Researcher: The target is a WG repeat-containing protein from a Flavobacteriales bacterium.

Target sequence: MRHYGFFRIYLFAGFLLVNFPEDVQAQRIFDAQGRTIGRVYGDRYIDAQGRMIGRVNGSRVFDAQGRNIGRLENNRVIDASGRLIGRIDEHLLFDAQGRRIGRVHGARIFDSSNRTIGRAEGLTCEQIVLFYYFFE

Starting binder: DDDDDDRRLASIVERVARELSKMSASERRRLAREISRSAKTGSLSTFALIRAIRRGASASRLRRIVRRRPRSDRRKLANVLRAVARVLRRRR

Modelled complex:
């Protein structure tokens, strides 16, 4: 029994490395406590429980049901109805009222009070901001 | 006491989620606009809460948004949620 359990552990780890090498080192977003709160796999955004929460294709954003929920266009964040919901200026994030709501600098995400609220690994700035604007 | 603050915040979250589940999409949109206008400063957490209100979020979703903040910031989040609860009371 011990050999069987030990053997299964090694086979499982080897299976992951062979089939999903880049995904084992996947693009991830962490909260301020270092807990994973999201992942990106291809065009898919995944939550901390491993559920697909949406997709991004050409800066258009889709929910888990494939419905368009908005887009990023010319630094404007727009919902499916065409309403402005936010704006990005360099690395500063703004809401629809022009209030600064955060900042992305390097791989870290800051609130409007300049406290770190999260950190990302292996994500572009666009991927990070779309996570916070649409998926949280 | 931090445990008392956490219990009060959890209670407010449950209350807000219950009230959101009773509202139509148009009522939630109006509530979200009112909360957005009354906010003095912006934040990613406030933005996420407003989006969650518009969508009719569950208690678990609201708790997750709060939990992703440092403990030092939870008082600000509680103040926003108390403001939501006050708005919900006035509509009754």
């Amino acid at each position: 029994m011990r050999h069987y359990g030990f053997f299964r552990i090694y086979l499982f780890a080897g299976f992951l490395l062979v089939n999903f090498p880049e995904d084992v080192q996947a693009q991830r977003i962490f909260d301020a406590q270092g807990r994973t709160i999201g992942r990106v796999y291809g065009d898919r955004y995944i939550d901390a429980q491993g559920r697909m929460i949406g997709r991004v294709n050409g800066s258009r954003v889709f929910d888990a049901q494939g419905r368009n929920i908005g887009r990023l266009e010319n630094n404007r964040v727009i919902d499916a109805s065409g309403r402005l919901i936010g704006r990005i200026d360099e690395h500063l994030l703004f809401d629809a009222q022009g209030r600064r709501i955060g900042r992305v600098h390097g791989a870290r995400i800051f609130d409007s009070s300049n406290r770190t609220i999260g950190r990302a690994e292996g994500l572009t700035c666009e991927q990070i901001v779309l996570f916070y604007y649409f998926f949280e | 006491d931090d445990d008392d603050d956490d219990r009060r915040l959890a209670s407010i979250v449950e209350r807000v989620a219950r009230e959101l589940s009773k509202m139509s999409a148009s009522e939630r949109r109006r509530l979200a606009r009112e909360i957005s206008r009354s906010a003095k400063t912006g934040s990613l957490s406030t933005f996420a809460l407003i989006r969650a209100i518009r969508r009719g979020a569950s208690a678990s979703r609201l708790r997750r948004i709060v939990r992703r903040r440092p403990r030092s910031d939870r008082r600000k989040l509680a103040n926003v949620l108390r403001a939501v609860a006050r708005v919900l009371r006035r509509r009754r």

Modeller: All structures and effects of edits here are inferred from computer predictions, not measured.

Researcher: What does A48I, in the binder's third helix, do?

Modeller: Predicted affinity is much higher. The alanine only grazes target E136, whereas isoleucine rests against both E136 and Y132, so the larger nonpolar side chain probably fills spare room. Nearby, binder R51 gives up a hydrogen bond to the Y132 backbone and settles against target I85. This candidate becomes the reference.

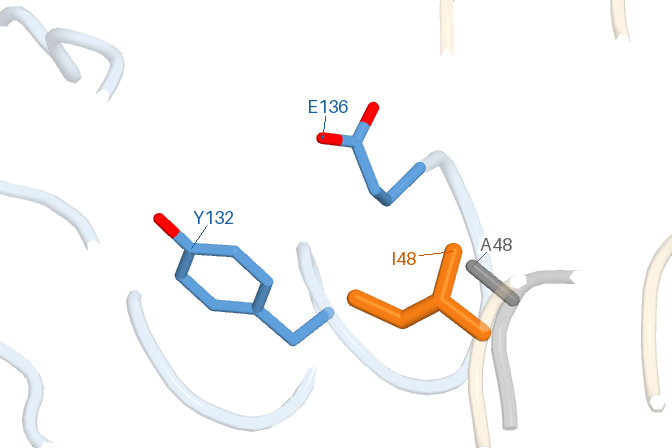
Binder edit A48I beside Y132 and E136, with the old side chain gray, the new one orange and target residues blue. These views use one predicted model apiece and draw its polar contacts as dashes; the description keeps to bonds found in a majority of the models.

Researcher: How about R51L in that helix, with R69N in a loop and D73K in the fifth helix?

Modeller: Predicted affinity is far lower, so the reference stays. L51 still touches target I85 and leans on Y133, but its side chain cannot hydrogen-bond to the Y133 backbone as arginine does. N69 loses the arginine's salt bridge to target E136 and backbone bond to Q33. Position 73 trades a salt bridge with target R115 for one with D111. The lost polar contacts may matter, but no edit is isolated.

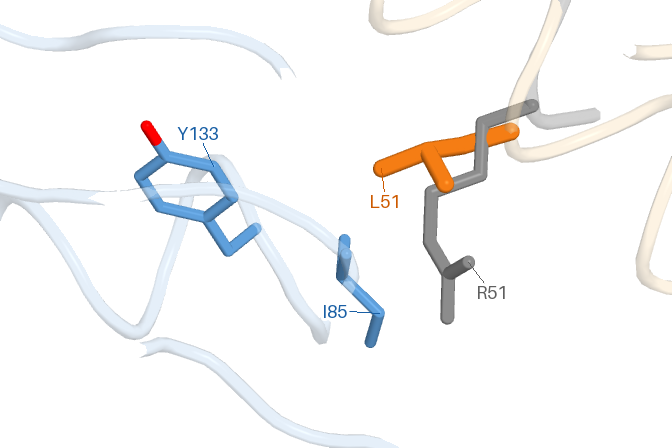
Binder edit R51L with target I85 and Y133.

Researcher: And three loop edits, A39T, S43G and R91M?

Modeller: They leave predicted affinity much lower and are dropped. T39 just brushes target R99, position 43 skims I101 and S112 before and after, and position 91 stays out of contact. Those small differences don't explain the fall, though binder R51 also leaves target I85.

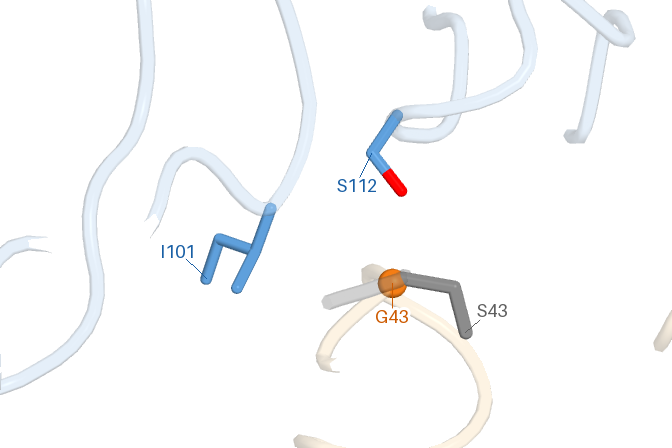
Binder edit S43G with target I101 and S112.

Researcher: What if position 48 changes again, with I48M?

Modeller: Predicted affinity is much lower, so isoleucine stays. Methionine still meets target Y132 and E136, but binder F47 loses touch with D95 and R51 with I85. I infer that a compact, branched side chain seats this helix better than a long, flexible one.

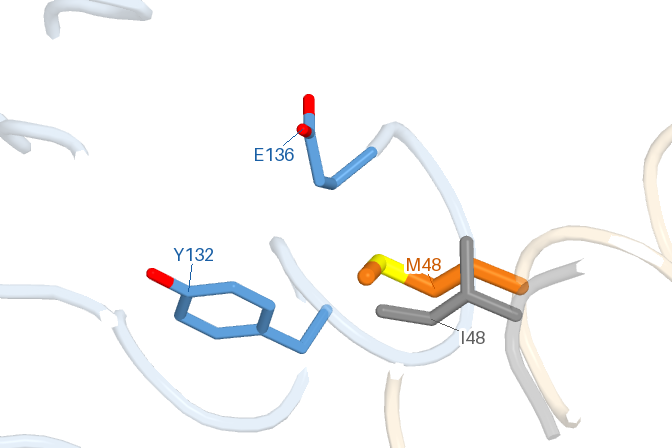
Binder edit I48M with target Y132 and E136.

Researcher: What about I35A in the second helix, with G42P in the following loop?

Modeller: The pair gives lower predicted affinity and isn't kept. Position 35 has no lasting target contact either way. Proline keeps the glycine's backbone bond to target S112 and adds packing against R99. Elsewhere, binder R51 again leaves I85, and R61 loses its bond to the target's F135 backbone. Neither edit can be singled out.

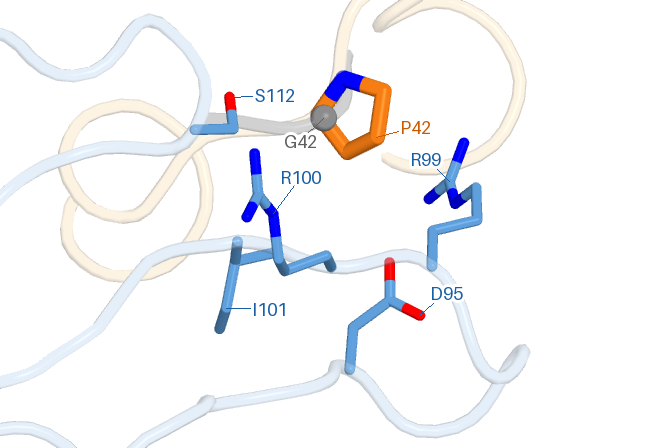
Binder edit G42P with target D95, R99, R100, I101 and S112.

Researcher: Suppose G42P comes with V13I, in the first helix?

Modeller: Predicted affinity is higher, and both edits enter the reference. Neither valine nor isoleucine at 13 engages the target. P42 again lies against R99 and bonds to S112, this time with no contacts lost elsewhere. Proline may stiffen the loop usefully, but its two pairings go opposite ways, so it can't take sole credit.

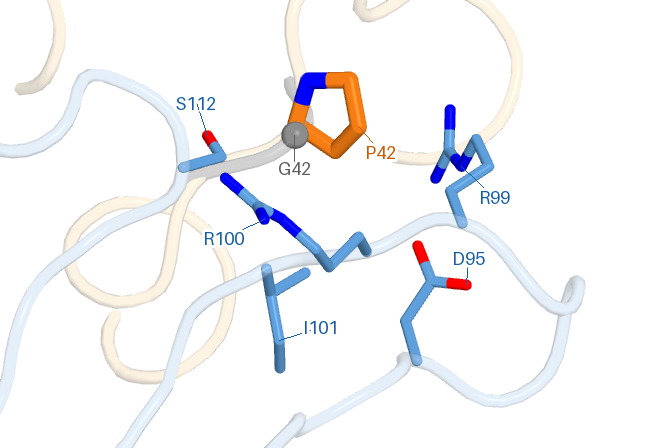
Binder edit G42P near target D95, R99, R100, I101 and S112.

Researcher: What happens with R54Q in the third helix, plus R69Q and D73A?

Modeller: This candidate has higher predicted affinity and becomes the reference. Q54 removes a positive charge near target R83, and A73 removes a negative one near D111, at the cost of a salt bridge to R115. Q69 gives up the E136 salt bridge but keeps the backbone bond to Q33. Binder L44 gains packing on target L93, and P70 on R115. Relief of repulsion is a plausible cause, though the edits aren't separated. Evidently those two salt bridges are dispensable.

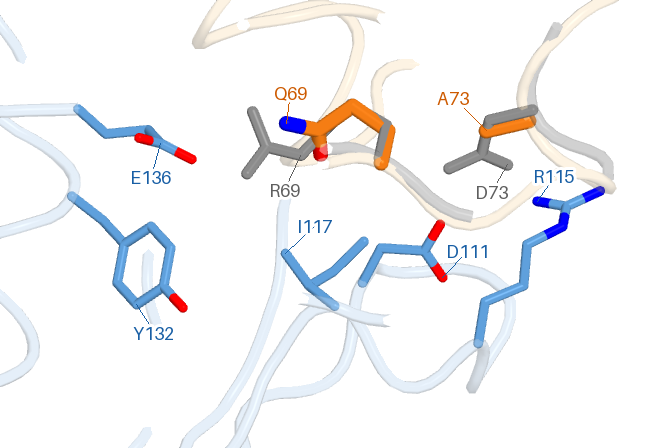
Binder edits R69Q and D73A with target D111, R115, I117, Y132 and E136.

Researcher: What about D2E, near the binder's start, with A39T?

Modeller: Predicted affinity is about the same, so neither is kept. Position 2 remains acidic and off the interface. In this reference A39 bonds to target R99 through its backbone, which threonine does too.

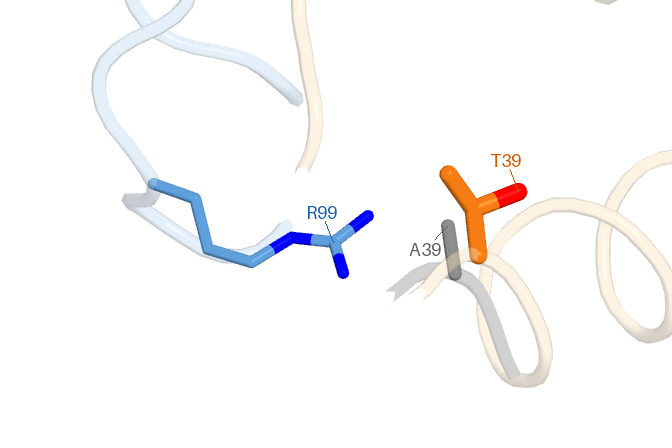
Binder edit A39T with target R99.

Researcher: And R37N in the second helix, with R51G and R55K in the third?

Modeller: Predicted affinity is far lower, and the reference stands. The candidate has no reliable placement on the target, so I can only describe the old contacts. R37 grazes target R99, R51 lies against I85, and R55 hydrogen-bonds to the F134 backbone. Glycine removes the packing side chain and may loosen the helix, while lysine keeps the charge but not arginine's bonding geometry. Any of the edits could contribute.

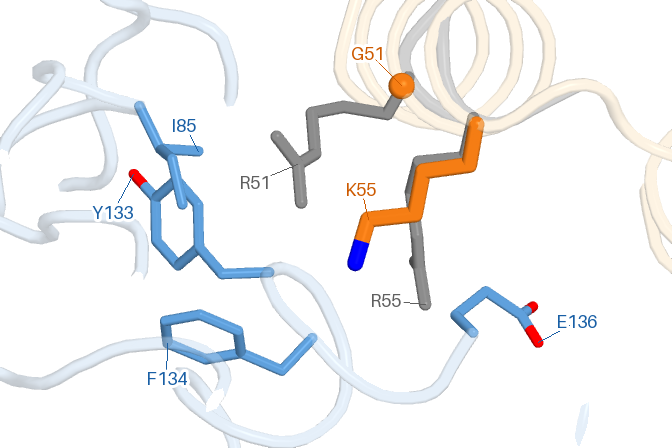
Binder edits R55K and R51G, laid onto the reference's pose, with target I85, Y133, F134 and E136.

Researcher: What does A39T do alone?

Modeller: It leaves predicted affinity essentially unchanged, and alanine stays. Both residues make the backbone bond to target R99, so the extra hydroxyl and methyl appear to add nothing.

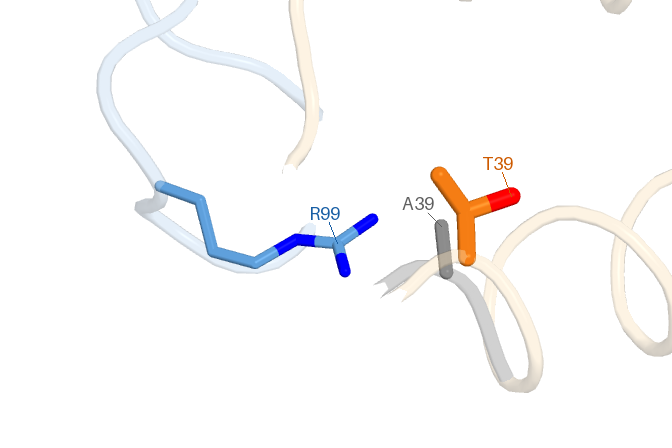
Binder edit A39T on its own, beside target R99.

Researcher: How about E19R in the first helix and R75K in the fifth?

Modeller: Predicted affinity holds level, and the reference is unchanged. Neither position has steady target contact before or after, which probably explains why even a charge reversal is tolerated.

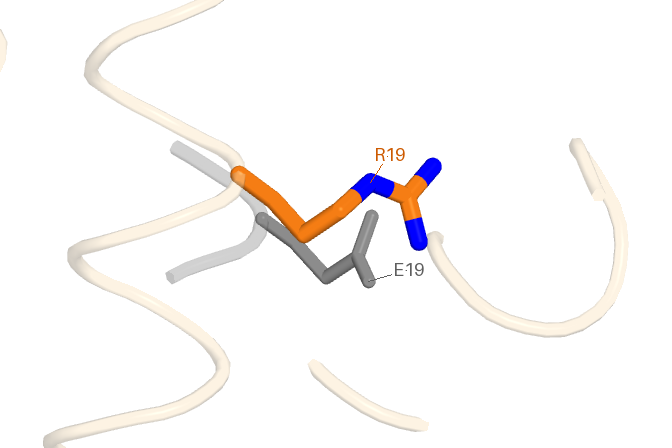
Binder edit E19R, with no target residue close enough to draw.

Researcher: What if I35A is paired with R91M?

Modeller: There is no real change in predicted affinity, so both are left out. Old and new residues alike stay off the target. Each edit appeared earlier in an unfavorable candidate, but neither seems harmful in this background.

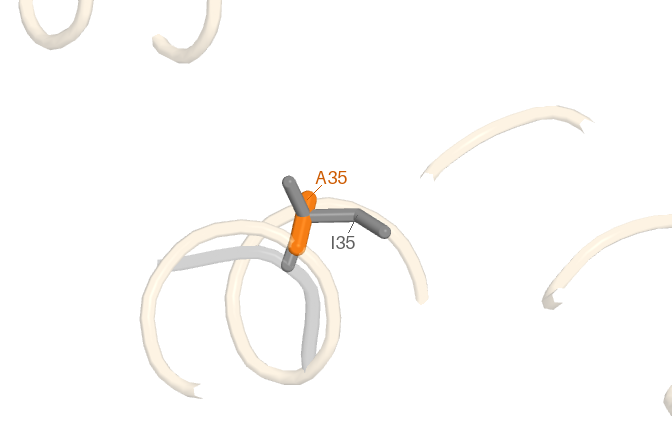
Binder edit I35A, with no target residue close enough to draw.

Researcher: And S43G with R75K and A85M, both in the fifth helix?

Modeller: Predicted affinity stays about level, and none is adopted. S43 skims target I101, D111 and S112, while glycine skims just I101 and S112. Positions 75 and 85 remain out of contact. Binder L44 loses its packing on target L93, apparently at little cost.

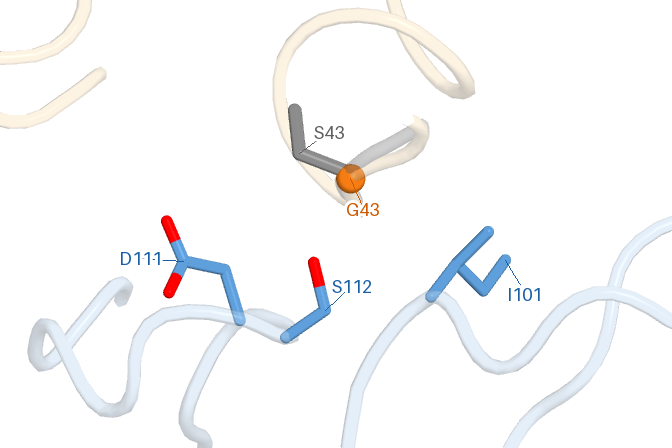
Binder edit S43G with target I101, D111 and S112.

Researcher: What about T46Q in the third helix, with R91M?

Modeller: The candidate roughly matches the reference in predicted affinity and doesn't replace it. Although position 46 is on the main binding helix, neither threonine nor glutamine holds a target contact, and nor does either residue at 91.

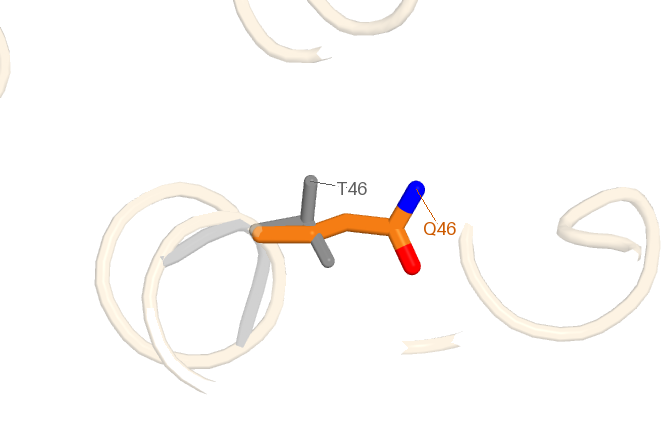
Binder edit T46Q, with no target residue close enough to draw.

Researcher: How does K76P fare, in the fifth helix with A85M?

Modeller: Predicted affinity hardly moves, so the reference stays. Proline removes the lysine's positive charge from beside target R115 and makes no contact itself, while position 85 stays clear. Binder R51 gains a bond to the target's Y133 backbone. Either these changes matter little, or proline's tendency to disrupt helices offsets them.

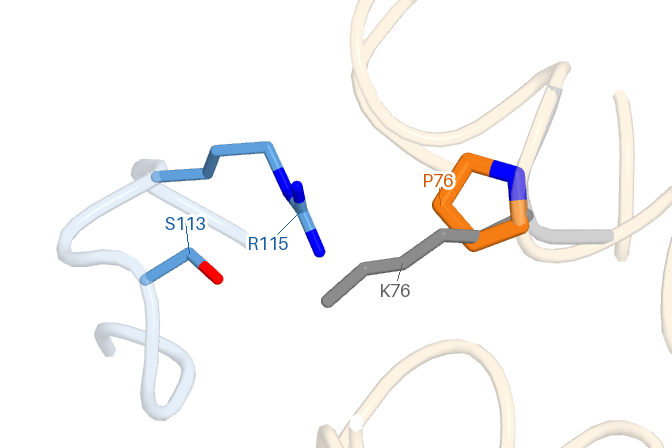
Binder edit K76P with target S113 and R115.

Researcher: And R51E with R55A?

Modeller: Predicted affinity is much lower, and both arginines stay. No dependable complex emerges, so the new contacts are unknown. Glutamate puts a shorter, negative side chain where R51 lies against target I85, not far from acidic E136. Alanine has no side-chain donor to replace R55's bond to the F134 backbone. Both candidates that change these arginines together lose their placement, suggesting that at least one is an anchor.

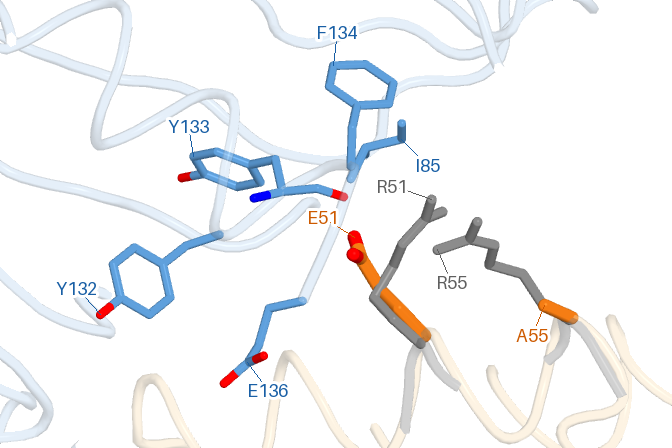
Binder edits R51E and R55A, laid onto the reference's pose, with target I85, Y132, Y133, F134 and E136.

Researcher: What about D3A in the first helix, with A39T and S43G?

Modeller: Predicted affinity is much as before, and nothing is carried forward. Position 3 stays off the target, T39 preserves the backbone bond to R99, and G43 loses only a glancing touch on D111. The earlier fall with A39T and S43G may therefore depend on the surrounding sequence.

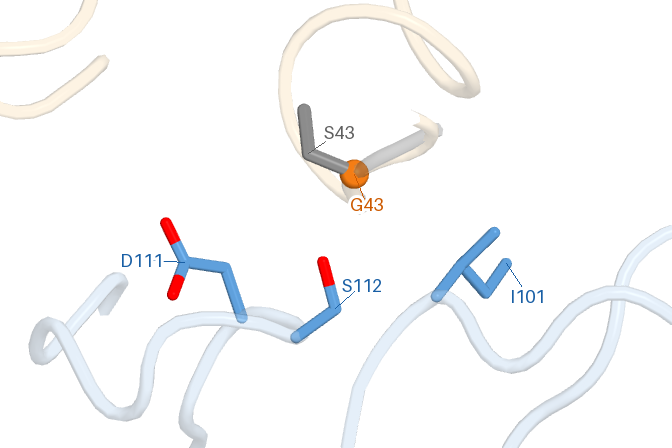
Binder edit S43G near target I101, D111 and S112.

Researcher: And R29Y in the second helix, with K76P?

Modeller: The pair makes little difference to predicted affinity and isn't kept. Tyrosine lies against target R83 as arginine does, without the like charge. P76 removes the charge near target R115, and binder R37 gains packing on Q97. Removing apparent repulsion doesn't always help.

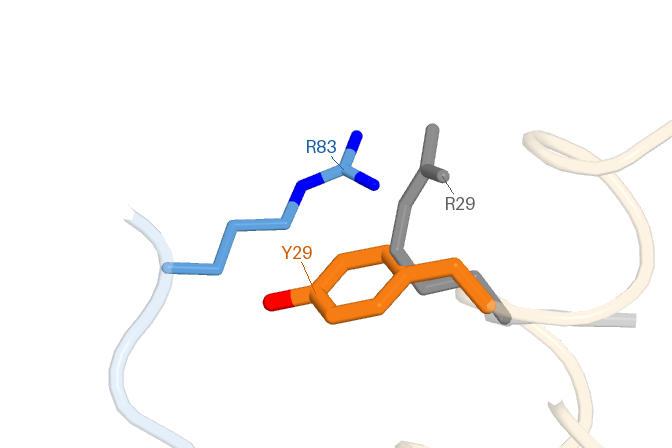
Binder edit R29Y with target R83.

Researcher: Which design is best overall?

Modeller: The one carrying V13I, G42P, A48I, R54Q, R69Q and D73A. Its predicted affinity is much higher than the starting binder's, and its interface is modelled with confidence.

Final binder: DDDDDDRRLASIIERVARELSKMSASERRRLAREISRSAKTPSLSTFILIRAIQRGASASRLRRIVRRQPRSARRKLANVLRAVARVLRRRR

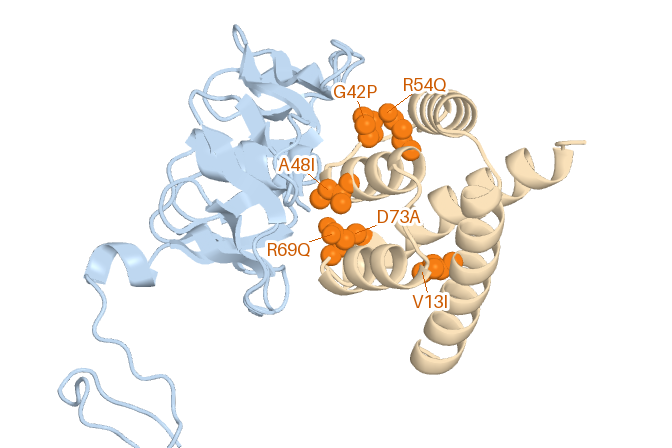
The whole final complex, with the target pale blue, the binder pale orange and side chains that differ from the start as orange spheres.

Researcher: What does this target want from a binder?

Modeller: The predictions favor a nonpolar face on the binder's third helix: L44 against target L93, I101, I117 and Y132, F47 against I101 and Y133, and I48 against Y132 and E136. Position 48 has the clearest evidence, with isoleucine well ahead of alanine and methionine, while 44 and 47 are untested.

Around that face, they favor arginines at binder 51, against target I85, and 55, bonding to the F134 backbone. Binder R61 and R68 also hold the target's tail, S36 bonds to Q97 and R99, and P70 and S72 meet R115, though no edit probes these. Proline at 42 and uncharged residues at 54, 69 and 73 are favored only as parts of combinations.

The predictions argue against replacing R51 and R55 together, and offer little reward for editing the binder's acidic start or adding bulk at 39.